Designing an antibody against a LysR-type helix-turn-helix protein

The target is an HTH lysR-type domain-containing protein from Streptomycetaceae.

Target sequence: MDVHGRVVRAFVVLAEELHFSRAARILFVSQPTLSKQMKALERTLGVPLFVRDHAGVRLAPSGEAFLPHARQILLAWEGARQAVEGCAREPDEGA

Starting heavy and light chains, each numbered sequentially: VH: EVQLVESGGDLVKPGGSLKLSCAASGFTFSDSFMSWVRQTPDKRLEWVATITDKLGFTWYPDTVKGRFTISRDNAKNTLYLQMSSLKSEDTAMYYCTRLGLFSRPPPGGMAYWGQGTSVTVSS VL: NIMMTQSPSSLAVSAGEKVTMNCKSSQSFRFFITGRISLAWYQQKPGQSPKLLIYWVSNRYSGVPDRFTGSGSGTDFTLTISSVQTEDLAVYYCHQALANLRNTFGGGTKLEIK

The predicted pose of the binder on its target:
């Protein structure tokens, strides 16, 4: 399964905003780009993540299930980045 | 009627160990990131641990890393802090808090705080 | 690590006066996932636990009176009380969440009412 971290972040931001244009502004992408990213993610996972109806955008049941995992993927990645950064600084950085 | 009730604070000697508990009610504990924050005698607030809601990823400041372990039992709505190798500078009131980073669930920040449990590390 | 510095350390004002207190971070920060500045303000009255006033720089928590206003950007943030009430006697703390997976509190500003 090949999912970019950028797309996982886009999912979390859209789940926060429940509004495509607001999420797109935060992500610095166009609304059509964000929509394509979400449809691609849904195809990769094999399930819908959002429902769009007369009341607006909401998470589908699969989206609600995915959200806590998506958040933790991003937090774990940041934790891994910081662990690696700590190794780079431990060798005589002051010299 | 959100409640967070800390317990397990005590007087301990340097090098000792102590396990704190926090009983939660009135909100969906299993959907919440939880933290421990301590207030030292000089009234400074210091974060000491955070744990995520379901997968239990944890992180700590360097001052307690390797000595303190945050954990949770979602079935019991209970948060824990296992403290070991205690030092006099660990003397503080320990608060259990809910950390909001996302709008789901709202709000951001630390909206819920317990009354605290007192830990004194002294010879 | 991000340091949070509050000023002044204490002040005394009369009821009805406007109060501004400051919080400065050692570097700019945003929560890398949402892009928000996870800056919050807490009130701690004597003998009580801290209570959330403001989150994400300027959002008032439920039940917080409109006289409390948060603002700022970059490294400089303020809490303003437009007309101080006697019940506002407290220590006020600023807090940043999860810049570099850390939480940091300022040293506090003690507000007294003359």
């Amino acid at each position: 399964m090949d999912v970019h971290g950028r797309v996982v972040r886009a999912f979390v931001v859209l789940a926060e905003e429940l509004h495509f244009s607001r999420a797109a502004r935060i992500l610095f992408v166009s609304q059509p780009t964000l929509s394509k990213q979400m449809k691609a993610l849904e195809r990769t996972l094999g399930v819908p993540l959002f429902v769009r109806d007369h009341a607006g955008v909401r998470l589908a049941p699969s989206g609600e299930a995915f959200l806590p995992h998506a958040r933790q993927i991003l937090l774990a990645w940041e934790g891994a980045r910081q662990a690696v950064e700590g190794c780079a600084r431990e060798p005589d950085e002051g010299a | 009627e959100v409640q967070l009730v800390e317990s397990g604070g005590d007087l301990v000697k340097p090098g000792g160990s102590l396990k704190l508990s926090c009983a939660a009610s009135g909100f969906t504990f299993s959907d919440s990131f939880m933290s421990w924050v301590r207030q030292t005698p000089d009234k400074r607030l210091e974060w000491v641990a955070t744990i995520t809601d379901k997968l239990g990823f944890t992180w700590y400041p360097d001052t307690v890393k390797g000595r303190f372990t945050i954990s949770r039992d979602n079935a019991k709505n209970t948060l824990y802090l296992q403290m070991s190798s205690l030092k006099s500078e660990d003397t503080a009131m320990y608060y259990c808090t809910r950390l909001g980073l996302f709008s789901r669930p709202p709000p951001g920040g630390m909206a819920y705080w317990g009354q605290g449990t007192s830990v004194t590390v002294s010879s | 690590n991000i340091m949070m510095t509050q000023s002044p350390s204490s002040l005394a004002v009369s009821a009805g006066e406007k109060v501004t207190m400051n919080c400065k971070s050692s570097q700019s920060f945003r929560f890398f996932i949402t892009g928000r500045i996870s800056l919050a303000w807490y009130q701690q009255k004597p003998g009580q636990s801290p209570k959330l006033l403001i989150y994400w720089v300027s959002n008032r928590y439920s039940g917080v009176p409109d006289r409390f206003t948060g603002s700022g950007s970059g490294t400089d943030f303020t809490l303003t009380i437009s007309s101080v009430q006697t019940e506002d006697l407290a220590v006020y703390y600023c807090h940043q969440a999860l810049a570099n997976l850390r939480n940091t509190f300022g040293g506090g500003t003690k507000l007294e009412i003359k």

All structures and binding effects described here come from computer prediction, not from experiment.

What happens on changing heavy phenylalanine 102 to leucine and light phenylalanine 31 to tryptophan? Predicted affinity decreases. Heavy Phe102 rests against target Val12, Glu16 and Arg71, whereas the smaller leucine misses Val12. Nearby, heavy Arg104 loses its salt bridge to target Glu64. Light residue 31 only grazes target Leu75 with either ring.

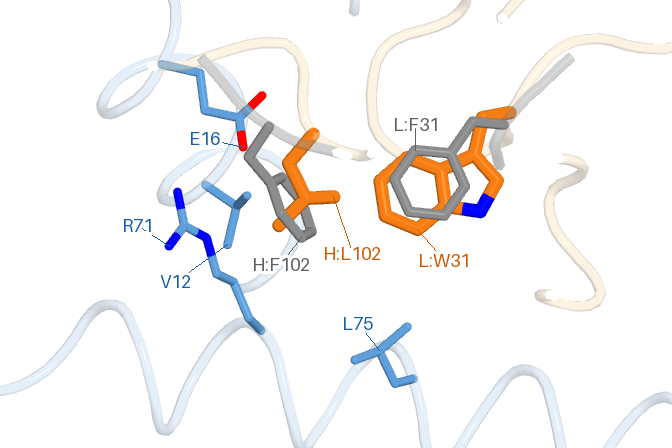
Heavy Phe102 to leucine and light Phe31 to tryptophan near target Val12, Glu16, Arg71 and Leu75, with old side chains gray, new ones orange and target residues blue. Each close-up shows one of several predicted models, with close polar atoms joined by dashes; the text goes by what most predictions agree on, which may be fewer bonds.

How does the starting design respond to heavy aspartate 53 to asparagine with heavy serine 103 to glycine? Predicted affinity decreases sharply, and no reliable binding pose emerges. Heavy Asp53 only brushes target Pro68, but heavy Ser103 makes hydrogen bonds to target Glu16. Glycine has no hydroxyl and loosens the backbone, which may unsettle this third heavy loop.

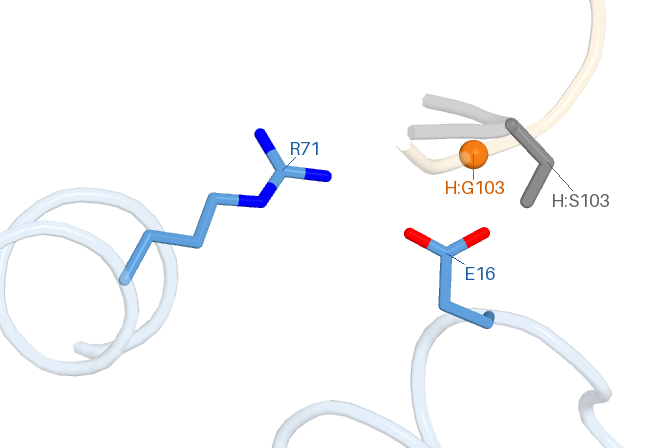
Heavy Ser103 to glycine, overlaid on the earlier pose beside target Glu16 and Arg71.

And if heavy serine 103 to glycine comes with heavy arginine 104 to valine? Again predicted affinity decreases greatly, with no dependable pose. Heavy Arg104 pairs with target Glu64 and bonds through its backbone to target Arg71. Short, neutral valine cannot form that salt bridge, though the glycine may share the blame.

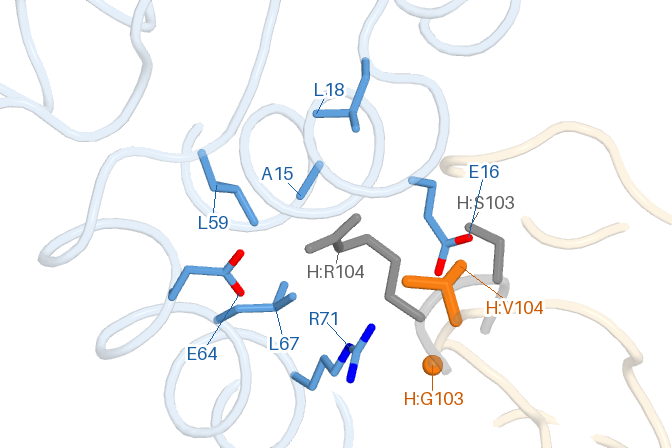
Heavy Arg104 to valine and Ser103 to glycine, overlaid on the earlier pose near target Glu16, Glu64 and Arg71.

What about heavy threonine 52 to valine and light phenylalanine 31 to methionine? This step decreases predicted affinity. Valine, like threonine, just skims target Gln72 and Leu75. Methionine keeps no stable contact, and light Ile33 loses its backbone hydrogen bond to target Arg9, suggesting a disturbed first light loop.

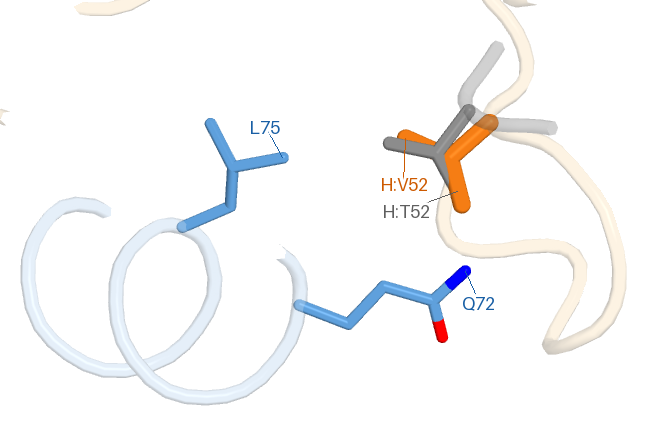
Heavy Thr52 to valine beside target Gln72 and Leu75.

Where do heavy leucine 55 to serine and heavy phenylalanine 102 to leucine take the design? To a decrease in predicted affinity. Heavy Leu55 lies against target His69 and Gln72, and little serine lets go of both. Heavy Leu102 retains only target Arg71, while heavy Ser103 loses its bonds to target Glu16. Both sites seem to need bulk.

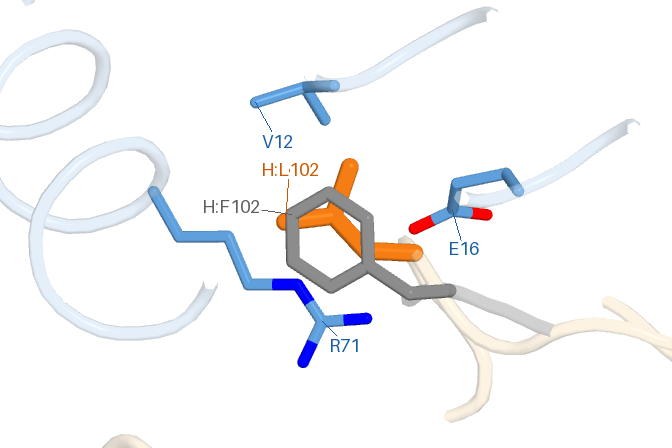
Heavy Phe102 to leucine near target Val12, Glu16 and Arg71.

What follows from heavy serine 103 to tyrosine and light leucine 101 to isoleucine? Predicted affinity decreases, and the pose shifts. Tyrosine reaches target Val13 and Ile26 but keeps only one bond to Glu16, and heavy Arg104 parts from target Glu64. Light Leu101 sits against target Glu78 and Gln82, while isoleucine scarcely meets Gln82.

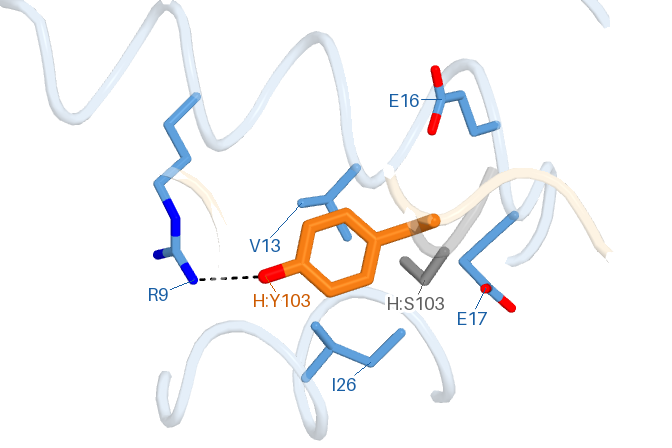
Heavy Ser103 to tyrosine near target Val13, Glu16 and Ile26, with the old binder overlaid on the new pose.

How do heavy lysine 54 to leucine and heavy phenylalanine 57 to methionine fare? Predicted affinity increases. The lysine hardly touches target Gln72, whereas leucine settles against target Pro68 and His69. Flexible methionine keeps the ring's contacts with target Gln72 and Ala76 and adds Leu75. Together they probably bury more nonpolar surface along this helix. Both mutations carry forward in the current lead.

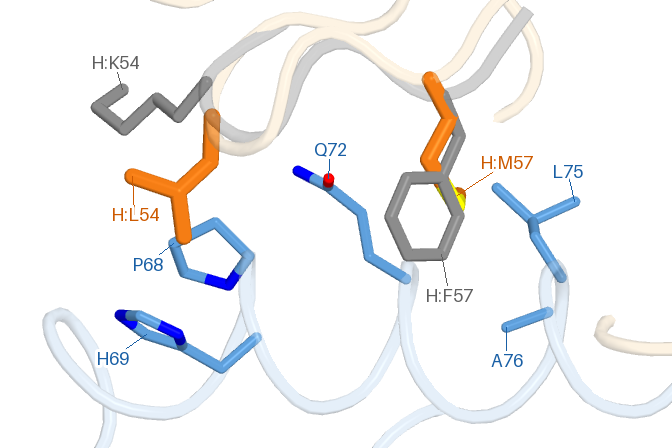
Heavy Phe57 to methionine and Lys54 to leucine beside target Pro68, His69, Gln72, Leu75 and Ala76.

What does the current lead make of heavy arginine 104 to isoleucine and light leucine 101 to glutamate? Its predicted affinity decreases steeply, and the pose becomes uncertain. Heavy Arg104, which now also leans on target Leu59, supplies a charge for target Glu64 that isoleucine lacks. The new glutamate may also be repelled by target Glu78.

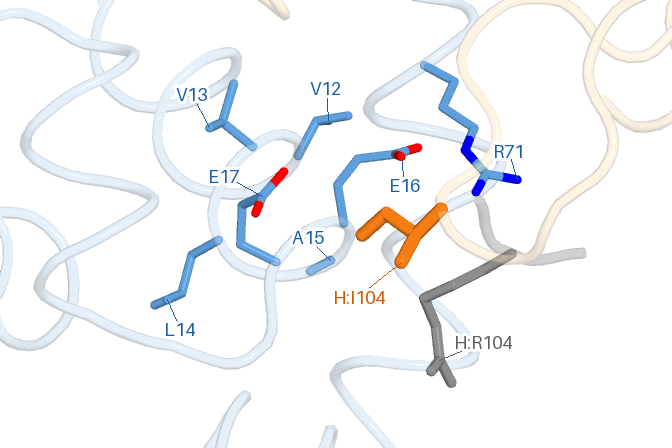
Heavy Arg104 to isoleucine, overlaid on the earlier pose near target Ala15, Glu16 and Arg71.

What comes of heavy leucine 55 to tyrosine with light glycine 35 to alanine? An increase in predicted affinity. Tyrosine preserves leucine's packing and backbone bond with target Gln72, and adds packing and a hydrogen bond to target His69, a plausible fit for a polar ring. Alanine still brushes target Arg9 and now Ile26 too. Their shares cannot be separated, and both join the current lead.

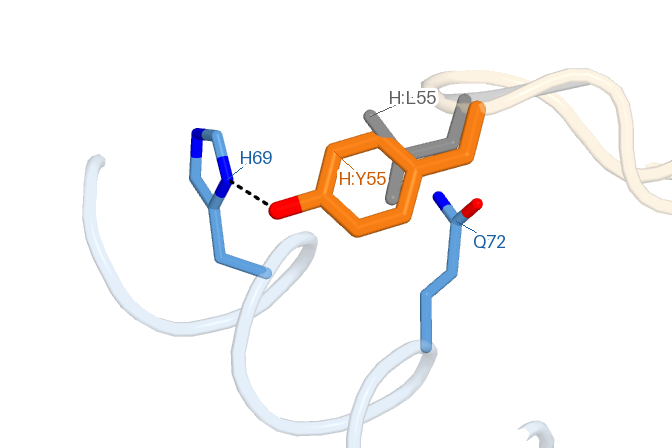
Heavy Leu55 to tyrosine beside target His69 and Gln72.

What if the next step changes light phenylalanine 31 to leucine and light threonine 34 to serine? Predicted affinity decreases substantially. Light Phe31 now presses on target Leu75, a contact leucine drops, while serine stays against target Glu16. Light Phe32 also leaves target Leu75, and light Ile33 releases target Arg9 and Val12. These modest-looking swaps apparently loosen the whole loop.

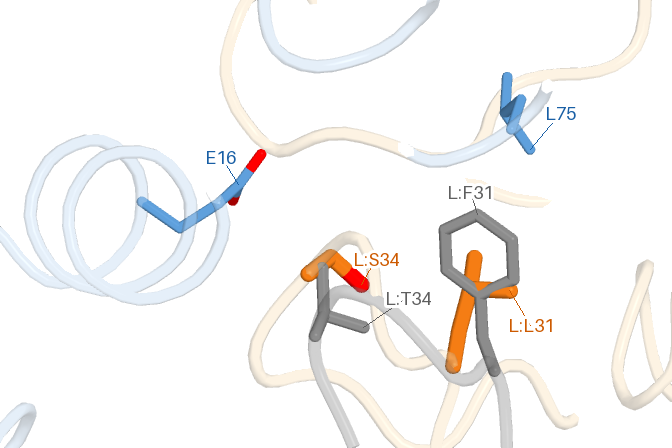
Light Thr34 to serine and Phe31 to leucine near target Glu16 and Leu75.

What is the effect of heavy threonine 52 to tyrosine and light alanine 35 to glutamine? The decrease in predicted affinity is large. In the current lead, heavy Thr52 and Asp53 both hydrogen-bond to target Gln72. Tyrosine packs against target Gln72 and Leu75, but both bonds vanish and heavy Trp59 leaves Leu75, perhaps through crowding. The glutamine's new contact with target Ile26 does not compensate.

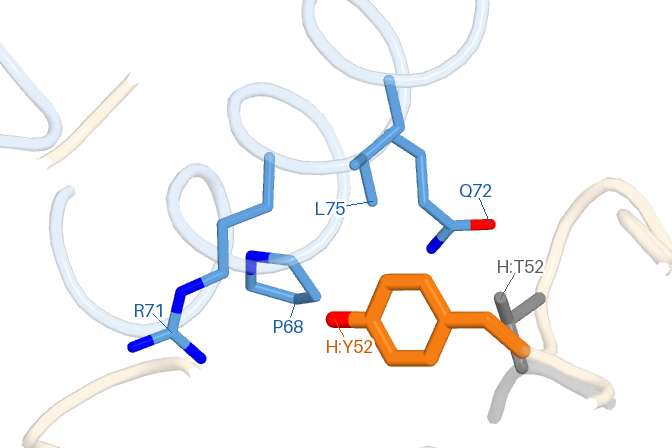
Heavy Thr52 to tyrosine near target Gln72 and Leu75.

How about heavy threonine 52 to asparagine and heavy methionine 57 to glutamine? Here predicted affinity decreases. Both amides hydrogen-bond to target Gln72, but heavy Asp53 and Tyr55 stop doing so. Glutamine also gives up methionine's packing on target Leu75 and Ala76, a patch that probably prefers a nonpolar partner.

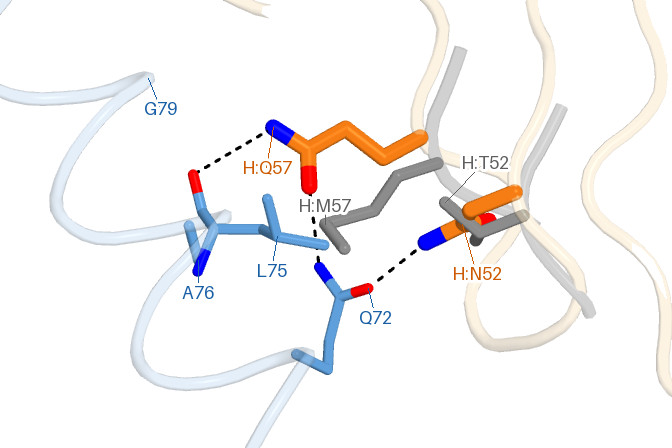
Heavy Met57 to glutamine and Thr52 to asparagine near target Gln72, Leu75 and Ala76.

What do heavy phenylalanine 33 to asparagine and heavy serine 103 to aspartate do? They decrease predicted affinity. Asparagine abandons the ring's contact with target Leu75. Aspartate keeps just one of serine's bonds to target Glu16 and puts negative charge near Glu16 and Glu17, where repulsion is likely. Light Arg36 also loses its salt bridge to target Glu16.

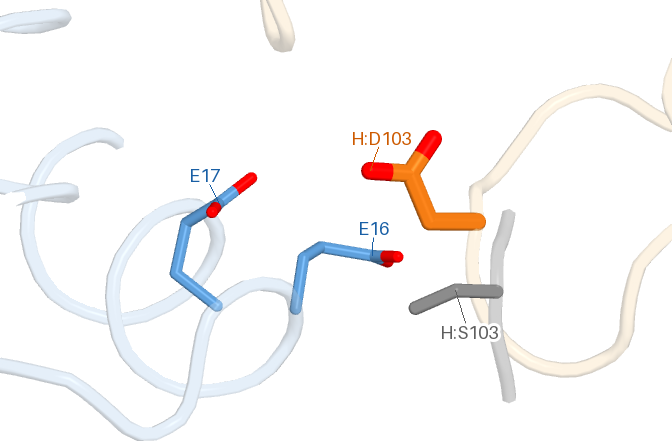
Heavy Ser103 to aspartate beside target Glu16 and Glu17.

What results from heavy methionine 57 to isoleucine with heavy phenylalanine 102 to glutamate? Predicted affinity decreases by a wide margin. Branched isoleucine holds target Gln72 and Ala76 but misses Leu75. Glutamate forfeits the ring's packing against target Glu16 and Arg71, and its charge presumably sits poorly near Glu16.

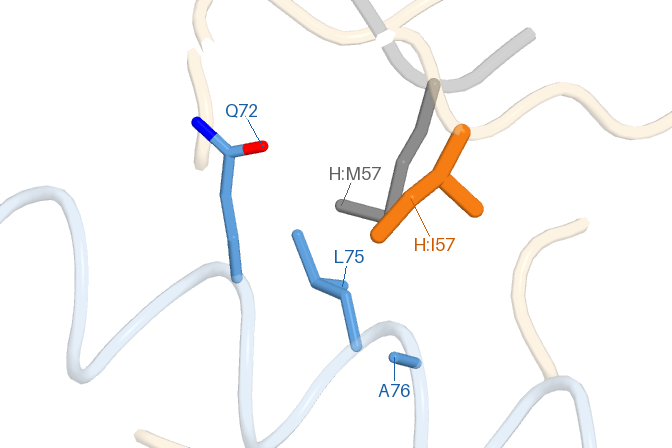
Heavy Met57 to isoleucine near target Gln72, Leu75 and Ala76.

How does the picture change with heavy threonine 52 to serine and light phenylalanine 31 to tryptophan? Predicted affinity decreases, although serine keeps the bond to target Gln72 and tryptophan stays on target Leu75. Those contacts do not explain the result. The cost may be indirect, since heavy Tyr55 loses its backbone bond to target Gln72 and heavy Met57 its packing there.

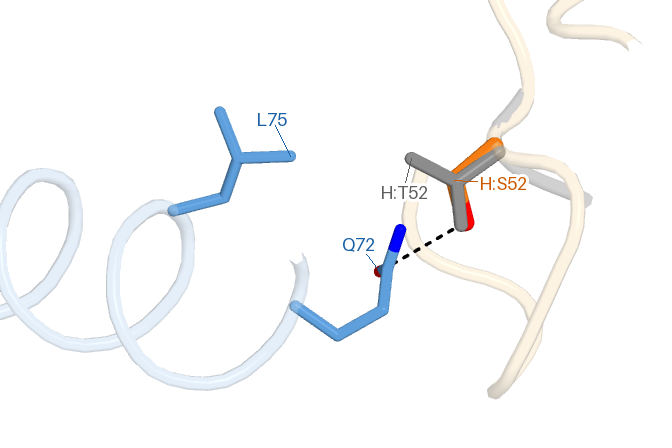
Heavy Thr52 to serine beside target Gln72 and Leu75.

What happens with heavy leucine 54 to proline and heavy arginine 104 to glutamine? This pair decreases predicted affinity. Proline stays on target Pro68 but trades His69 for Gln72, and the neighboring hydrogen bonds rearrange. Neutral glutamine only grazes target Leu67 and Arg71, giving up arginine's hold on target Leu59 and Glu64.

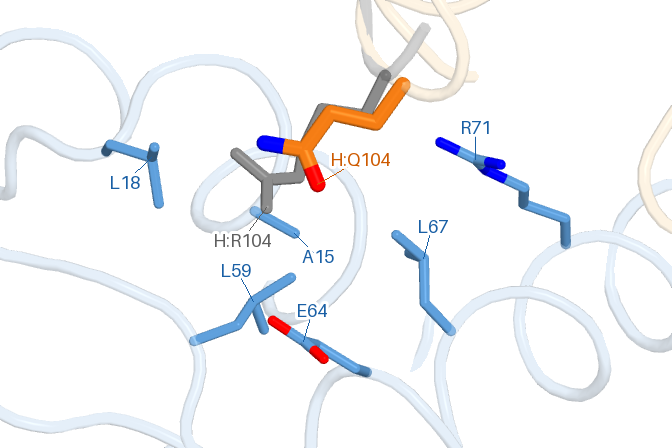
Heavy Arg104 to glutamine near target Leu59, Glu64, Leu67 and Arg71.

And heavy serine 103 to aspartate with light isoleucine 33 to glutamine? Predicted affinity decreases markedly. This time aspartate leaves target Glu16 for a salt bridge with target Arg71, while heavy Arg104 loses its contacts. Glutamine keeps the backbone bond to target Arg9 but vacates Val12, Leu74 and Leu75, a greasy patch that likely suits isoleucine better.

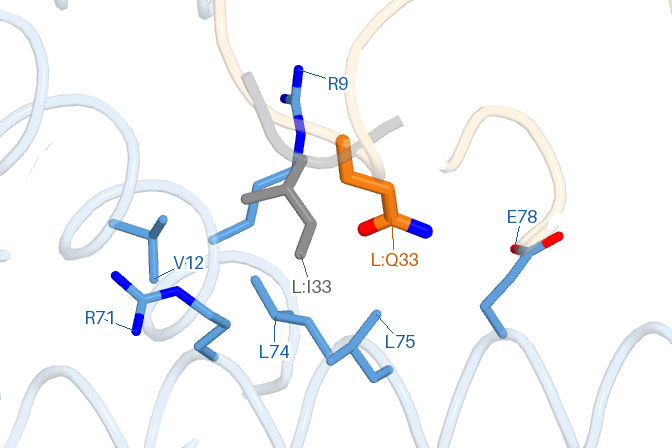
Light Ile33 to glutamine near target Arg9, Val12, Leu74 and Leu75.

The best design overall therefore carries heavy Leu54, Tyr55 and Met57 and light Ala35. Its modelled interface is confident, and its predicted affinity is far above the starting design's.

Final sequences: VH: EVQLVESGGDLVKPGGSLKLSCAASGFTFSDSFMSWVRQTPDKRLEWVATITDLYGMTWYPDTVKGRFTISRDNAKNTLYLQMSSLKSEDTAMYYCTRLGLFSRPPPGGMAYWGQGTSVTVSS VL: NIMMTQSPSSLAVSAGEKVTMNCKSSQSFRFFITARISLAWYQQKPGQSPKLLIYWVSNRYSGVPDRFTGSGSGTDFTLTISSVQTEDLAVYYCHQALANLRNTFGGGTKLEIK

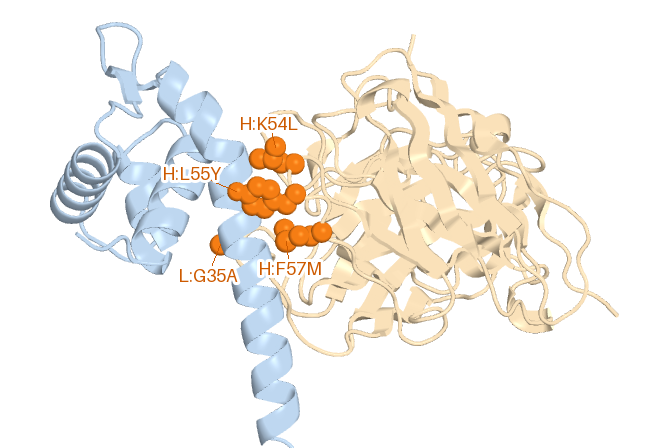
The final complex, with the target pale blue, the binder pale orange and the side chains that differ from the start as orange spheres.

What does this target want? Since the mutations come in pairs, single-position preferences remain inferences. The predictions favor close packing along the target helix from Pro68 to Ala76, using leucine at heavy 54, a hydrogen-bonding aromatic at heavy 55 and flexible methionine at heavy 57, with heavy Thr52 and Asp53 bonding to target Gln72. They favor nonpolar cover around target Leu75, from heavy Phe33 and Trp59 and light Phe31, Phe32 and Ile33, and leucine at light 101 against target Glu78 and Gln82.

Near target Glu16, the predictions favor an aromatic ring at heavy 102 and a small hydroxyl side chain at heavy 103. Positive charges complete the fit, with heavy Arg104 meeting target Glu64 and light Arg36 meeting target Glu16 and Glu17. They disfavor acidic side chains beside the target's glutamates, polar replacements on its nonpolar patch, extra bulk at heavy 52 or 103, and removal of heavy Arg104.